The binder covers a patch of a DUF86 domain-containing protein made of helices and the loops between them. Aromatic and small nonpolar side chains share this surface with glutamates, lysines and a histidine.

Target sequence: MQQNDSNNTFKDEYDGSIAEKRLIVSDPNRINKNLAEGNIDIALLLTATKTEAILRNKLIQYFEIHTRAFSEVCGNKTLGWYIDKCNEKEIIDKQHREAFDDLKQKRNLLTHEYGYITQLQQNEEEMEEVKNIIEDCCDWFDSIHQHE

Starting minibinder, 94 residues: MKLFDLAKKFSPKEKRRLKKYVELLFDVYGLDESSNSEELFEAFVSMLAKHVPEEDEEEIVEEIKEFLDDYDGNINVDSFAPAFRVLIRYFRRQ

The two are predicted to dock like this:
Amino acid sequence: MQQNDSNNTFKDEYDGSIAEKRLIVSDPNRINKNLAEGNIDIALLLTATKTEAILRNKLIQYFEIHTRAFSEVCGNKTLGWYIDKCNEKEIIDKQHREAFDDLKQKRNLLTHEYGYITQLQQNEEEMEEVKNIIEDCCDWFDSIHQHE
Amino acid sequence: MKLFDLAKKFSPKEKRRLKKYVELLFDVYGLDESSNSEELFEAFVSMLAKHVPEEDEEEIVEEIKEFLDDYDGNINVDSFAPAFRVLIRYFRRQ
């Protein structure tokens, strides 16, 4: 529940459909379910999608703009762009910026590097790092919910 | 036209919203990173005072106000940019 003036979830009175889709895809229960089932690739992608959606909604609040108008202007922007702008506007701090940059890097490896899934399953250090990134992001998701 | 007289045509709320819209456009197009919203708003008001003929002044102010009121839901990048380009065009006239 959110609205209009806060995120998220979704909220914008004139474009609830887009926000609702992003919330459904990014449900934290789906992230945890995929972690428990060993689907680290799906958990990582869902985490990146949810992080981007939250950062997007925080920029919508910063600019005091409705979601649909923001989508018209920023529809082609990337997770990296959202991280950069949220950091510039001091919406996120340096530690979160670094965590989200790590998230972006792992998601990019997953989508662009042949065999990364195999490497991930065979390298305990890399697997633990990815799990820690996902868990840190989920902790951030929870902290935002408690303060809204 | 005096800068002070032109600035009076916008309410405090309208000035704040215009500054935020300009900031968003600069972020989207990667414009001057050193500028802040207040500097951008002051530059636009100063530009209008220098370059807008007195007879066009009300039309420009109304376009900006209508843009701010129409911003929700019906504005795409091309629609958003025409009001901004009107201001930039007058800024660059000599």

All structures and effects on binding here are computed estimates, untested by experiment. Each round edits the binder's best design so far and is judged against it.

## Round 1: Asp27

How does asparagine in place of Asp27 affect the predicted favourability of binding?

Result: It goes down, and the edit is dropped. Helix 2 loses a negative charge with little change in shape. Neither version can be placed reliably on the target, so contacts offer no explanation.

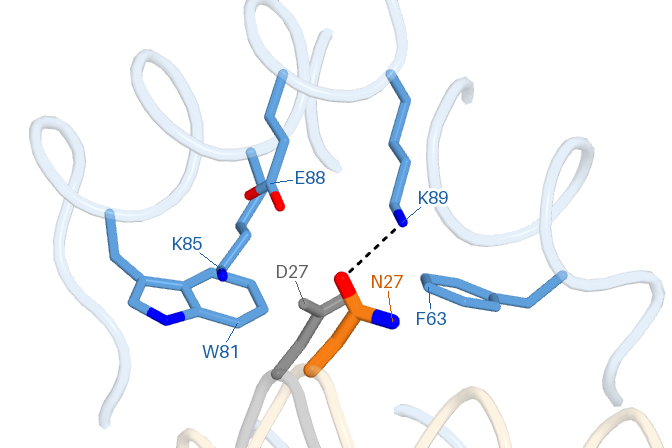
Asparagine in place of Asp27, with the old side chain gray, the new one orange, and target residues, including Lys85 and Lys89, blue. These views use one predicted model apiece and draw its polar contacts as dashes; a bond that most other predictions lack is treated as absent in the text.

## Round 2: Arg16

Is lysine in place of Arg16 predicted to be affinity-enhancing, affinity-reducing or neutral?

Result: Probably affinity-reducing, so arginine stays. This helix 2 position keeps its positive charge, but the binder's placement is still too uncertain to interpret.

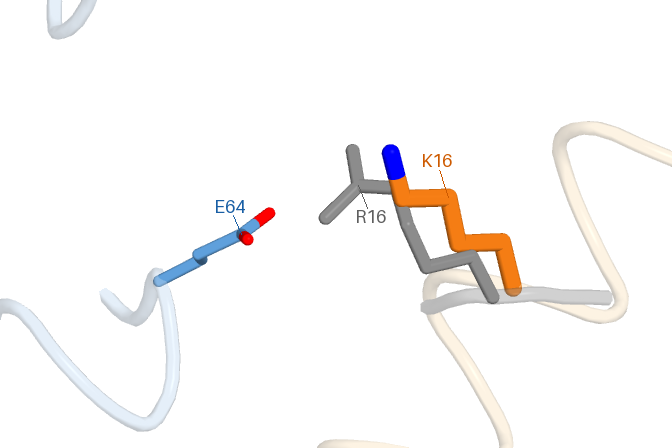
Lysine in place of Arg16, shown with target Glu64.

## Round 3: Glu33

Does lysine in place of Glu33 make the binder bind better?

Result: Yes, predicted binding goes up, and the edit is carried forward. With this loop charge reversed, the binder takes a definite position in the model. Lys33 lies near the target's Lys89, however, and like charges repel, so its own contact does not explain the gain.

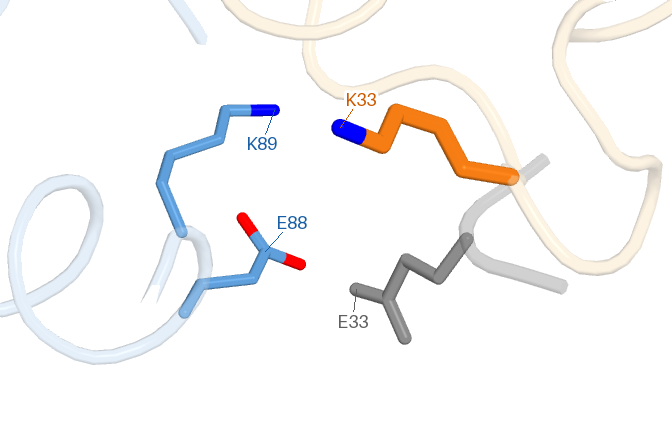
Lysine in place of Glu33, shown with target Glu88 and Lys89.

## Round 4: Phe10 and Ile64

Which way does binding move with tyrosine in place of Phe10 and valine in place of Ile64?

Result: Upward in the prediction, and both edits are kept. One adds a hydroxyl in a loop, and the other trims a carbon in helix 4. Neither position consistently touches the target before or after, so the gain is unexplained and cannot be assigned to either edit.

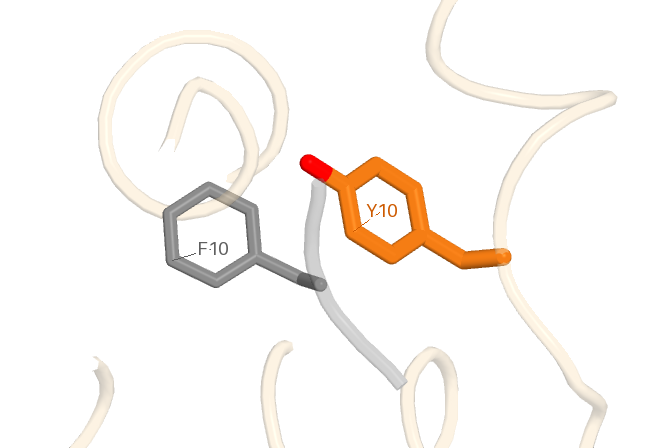
Tyrosine in place of Phe10, with the old binder overlaid on the new pose and no target residue near enough to draw.

## Round 5: Arg17 and Arg89

Do tyrosine in place of Arg17 and leucine in place of Arg89 reduce binding?

Result: Yes, predicted binding falls sharply, so both arginines stay. Arg17 in helix 2 only grazes target Glu64, while Arg89 in helix 5 forms a salt bridge with target Glu72. The edited binder has no reliable placement. Losing positive charges beside acidic residues is a plausible cause, though the two effects cannot be separated.

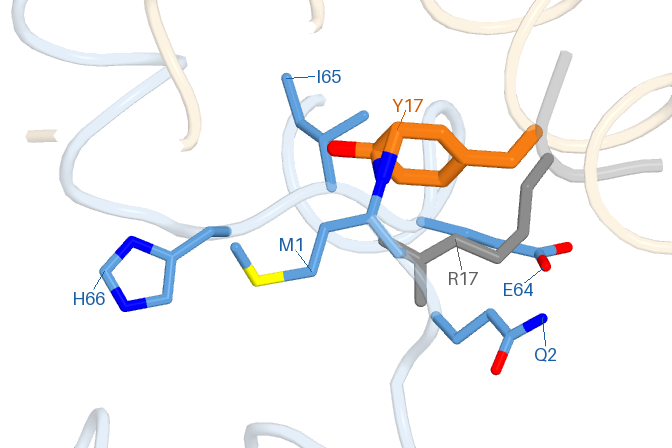
Tyrosine in place of Arg17, with target residues including Glu64, Ile65 and His66.

## Round 6: Tyr21

What does phenylalanine in place of Tyr21 do to the computed favourability of binding?

Result: It goes down, and tyrosine stays. Either ring rests against target Ile65 from helix 2, so the contacts do not reveal why the hydroxyl matters.

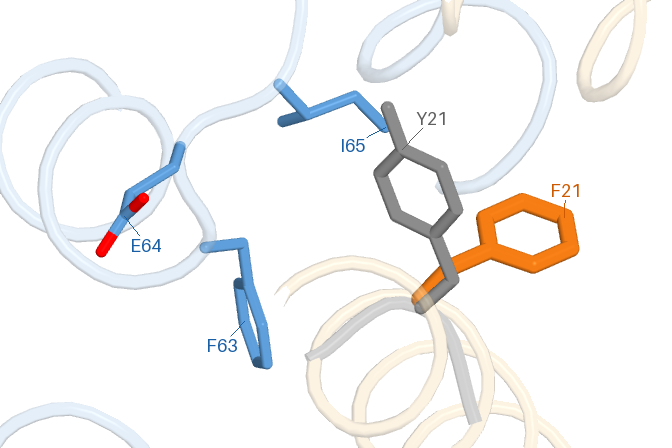
Phenylalanine in place of Tyr21, shown with target Phe63, Glu64 and Ile65.

## Round 7: Arg89

Would you class histidine in place of Arg89 as affinity-enhancing, affinity-reducing or neutral?

Result: Affinity-reducing in the model, so it is set aside. Histidine, shorter and mostly uncharged, loses the salt bridge to target Glu72. The binder shifts, parting its Ala83 from target Val73 and its Val86 from target Ala69 and Glu72. The bridge may help hold helix 5 in position in this design.

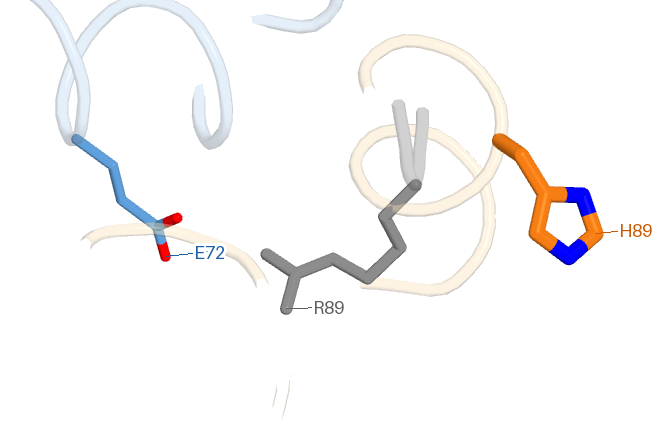
Histidine in place of Arg89, shown with target Glu72.

## Round 8: Arg16 and Glu54

Do lysine in place of Arg16 and glutamine in place of Glu54 improve binding?

Result: No, predicted binding is worse, and neither is kept. Arg16 forms a salt bridge with target Glu64, which the shorter lysine only brushes. Binder loop position 54 has no lasting contact either way. The binder shifts and loses the same helix 5 packing as in round 7. Arginine's reach may matter, in line with round 2, though the second edit could contribute.

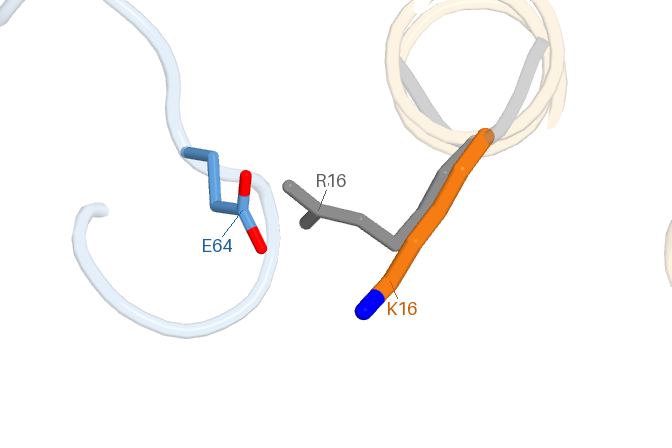
Lysine in place of Arg16, shown with target Glu64.

## Round 9: Val86

In which direction does asparagine in place of Val86 move predicted binding?

Result: Downward, so valine stays. From helix 5, valine nestles against target Ala69, Glu72 and Val73. Asparagine holds none of these contacts, and the binder's Tyr90 also leaves target His66. A polar amide probably suits this largely nonpolar spot poorly.

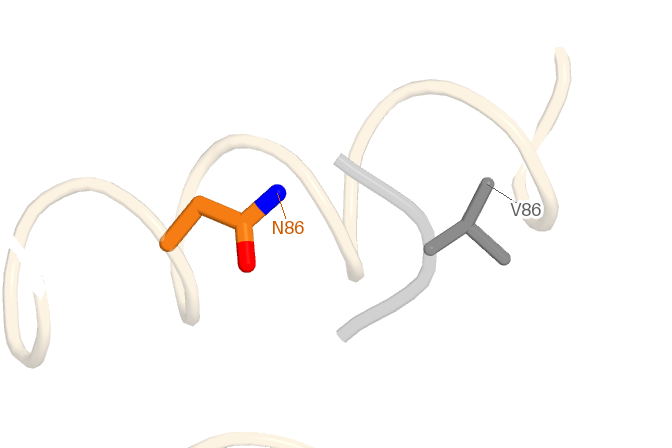
Asparagine in place of Val86, with the old binder overlaid on the new pose and no target residue near enough to draw.

## Round 10: Tyr21 and Asp27

Do phenylalanine in place of Tyr21 and glutamate in place of Asp27 weaken binding?

Result: Yes, the predicted loss is large, and both are dropped. Phe21 keeps target Ile65 and adds Val73. Glu27, like aspartate, forms salt bridges with target Lys85 and Lys89 and sits near the like-charged Glu88, but its packing moves from Lys85 to Lys89. These modest changes do not account for so large a fall.

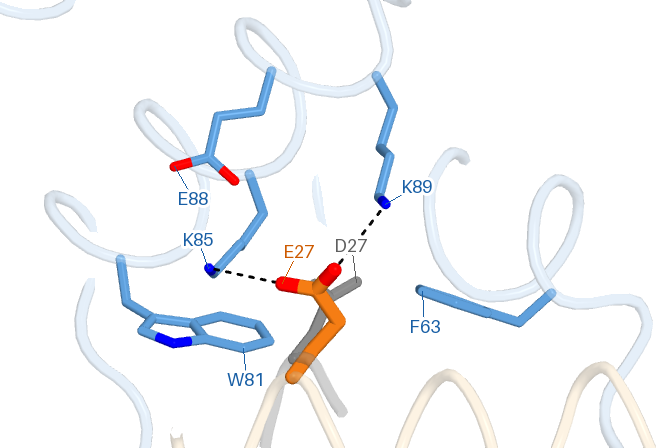
Glutamate in place of Asp27, with target residues including Lys85, Glu88 and Lys89.

## Round 11: Glu23

How does the modelled favourability of binding respond to aspartate in place of Glu23?

Result: It drops steeply, so glutamate stays. From helix 2, Glu23 hydrogen-bonds to target Tyr62, lies against that ring and Phe63, and forms a salt bridge with target Lys89. With aspartate, the binder's position becomes uncertain. The charge is unchanged, which suggests that these contacts need glutamate's extra carbon.

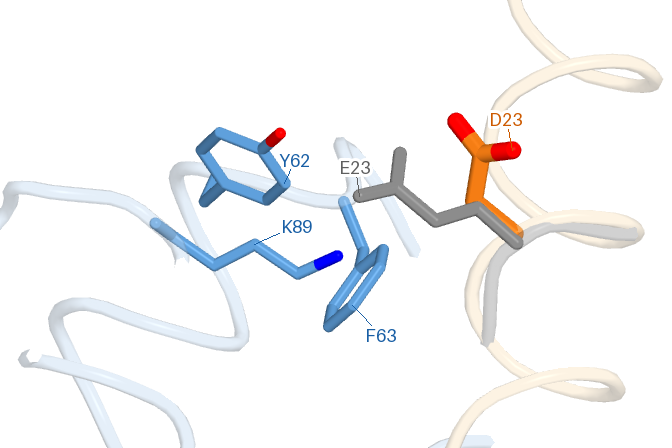
Aspartate in place of Glu23, shown with target Tyr62, Phe63 and Lys89.

## Round 12: Leu24

Does isoleucine in place of Leu24 enhance predicted affinity, reduce it or leave it alone?

Result: It greatly reduces predicted affinity, and leucine stays. Leu24 in helix 2 fits against target Phe63, Phe70 and Val73, whereas the variant has no dependable placement. Isoleucine is the same size but branches nearer the backbone, so this hydrophobic cluster appears sensitive to shape.

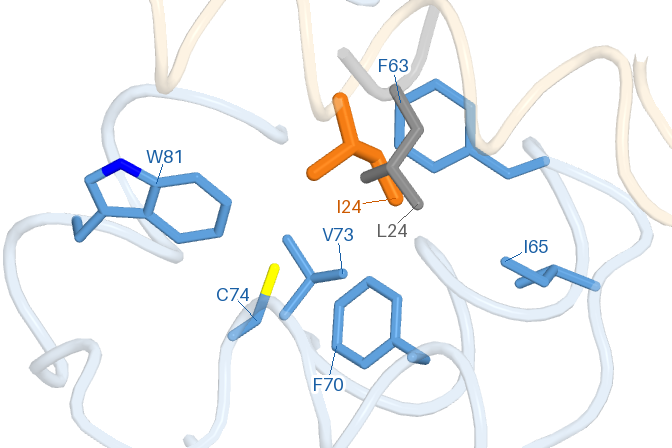
Isoleucine in place of Leu24, with target residues including Phe63, Phe70 and Val73.

## Round 13: Asp27

Does glutamate in place of Asp27, on its own, give better binding?

Result: No, predicted binding is far worse, and aspartate stays. Asp27 pairs with target Lys85 and Lys89, but with glutamate the model cannot settle the binder. This edit alone is thus enough for a large loss like that of round 10. The longer acid presumably fits less well by the two lysines.

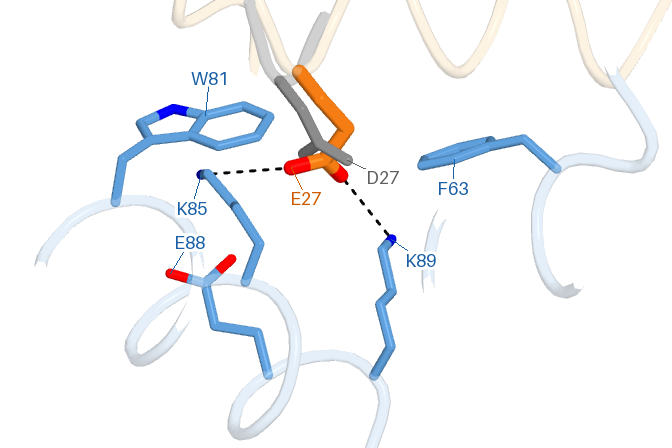
Glutamate in place of Asp27, with target residues including Trp81, Lys85 and Lys89.

## Round 14: Lys20

Where does predicted binding go with glutamine in place of Lys20?

Result: Downward, so lysine stays. Both side chains lean on target Phe63 from helix 2. Glutamine adds a hydrogen bond to the backbone of target Tyr62, and binder Tyr90 gains one to target Glu72. These extra bonds do not explain a loss, although the missing positive charge might.

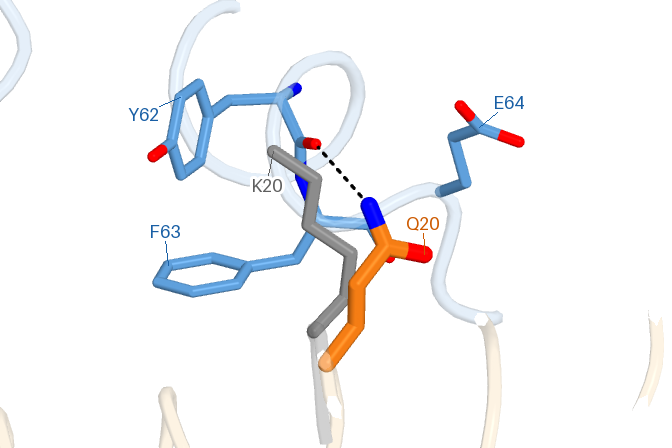
Glutamine in place of Lys20, shown with target Tyr62, Phe63 and Glu64.

## Round 15: Ala83

Does tryptophan in place of Ala83 reduce binding?

Result: Yes, it reduces modelled binding and is discarded. Alanine in helix 5 touches target Val73. Tryptophan finds no stable contact, and binder Val86 loses target Ala69 and Glu72. The bulky ring probably keeps the helix from lying close.

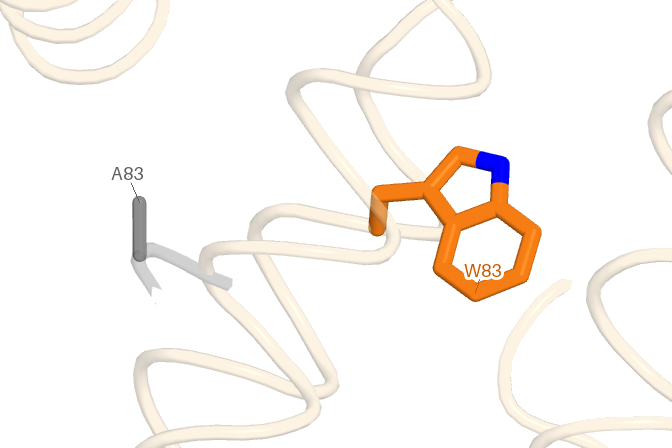
Tryptophan in place of Ala83, with the old binder overlaid on the new pose and no target residue near enough to draw.

## Round 16: Asp27 and Arg89

How do threonine in place of Asp27 and phenylalanine in place of Arg89 affect the predicted favourability of binding?

Result: It falls a long way, and neither is kept. The edits remove the charges that pair with target Lys85, Lys89 and Glu72, and the binder no longer has a clear position. Those lost salt bridges are a likely cause, though each edit's share is unknown.

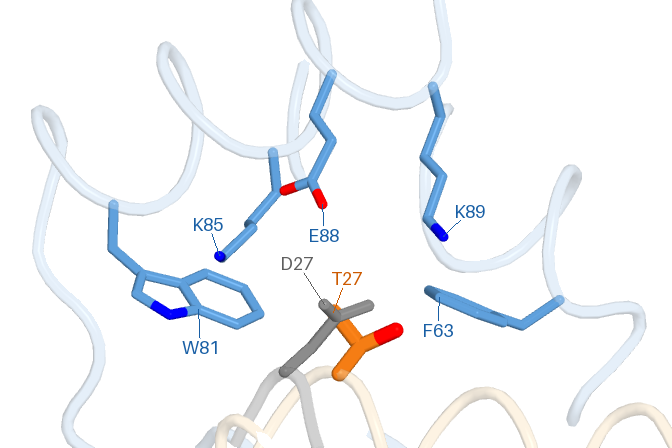
Threonine in place of Asp27, with target residues including Lys85, Glu88 and Lys89.

## Round 17: Tyr90

Is aspartate in place of Tyr90 affinity-enhancing, affinity-reducing or neutral?

Result: Strongly affinity-enhancing in the prediction, and it is kept. Tyrosine in helix 5 rests on target His66 and Ala69. Aspartate preserves both contacts and adds hydrogen bonds to the backbone and side chain of His66. Elsewhere, binder Lys20, Val28 and Gln94 gain packing against target Tyr62, Trp81 and His66, respectively. A compact hydrogen-bond acceptor may secure this target loop while letting the binder sit closer.

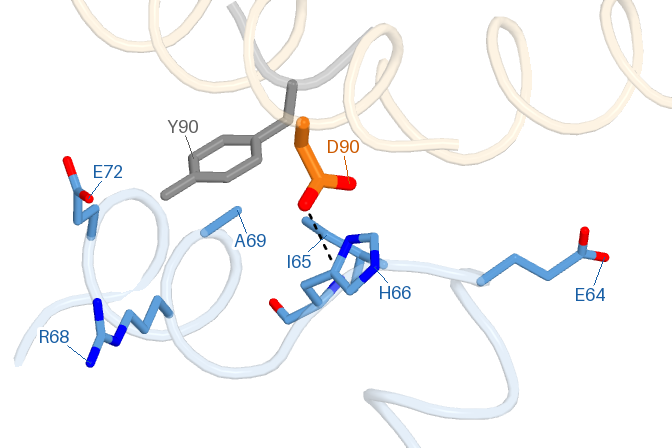
Aspartate in place of Tyr90, with target residues including His66, Arg68 and Ala69.

## What this target wants

The best design overall carries Tyr10, Lys33, Val64 and Asp90, and is predicted to bind far better than the start, with a confidently modelled interface.

Final sequence: MKLFDLAKKYSPKEKRRLKKYVELLFDVYGLDKSSNSEELFEAFVSMLAKHVPEEDEEEIVEEVKEFLDDYDGNINVDSFAPAFRVLIRDFRRQ

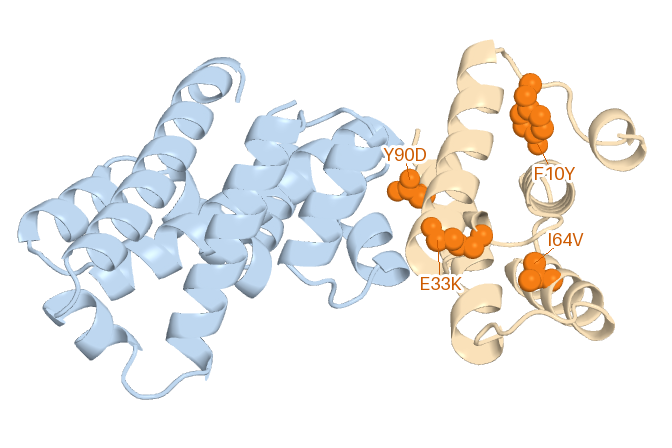
The whole final complex, with the target pale blue, the binder pale orange and side chains that differ from the start as orange spheres.

The predictions favour an interface carried by binder helices 2 and 5. On helix 2, they favour Leu24 against the target's Phe63, Phe70 and Val73, flanked by acids of particular lengths: the longer Glu23 for target Tyr62 and Lys89, and the shorter Asp27 for target Lys85 and Lys89. Binder Arg16, Lys20 and Tyr21 are preferred opposite target Glu64, Phe63 and Ile65, respectively.

On helix 5, they favour a small residue at 83, nonpolar Val86 against target Ala69 and Val73, and a short hydrogen-bond acceptor, Asp90, at target His66. Binder Arg89 fares better than the variants tried, although its salt bridge is absent from the final model.

The predictions argue against resizing the two helix 2 acids, moving the branch of Leu24, neutralising charged interface residues, or putting bulk at binder position 83 or an amide at 86. On this surface, even a swap between close chemical relatives can carry a large predicted cost.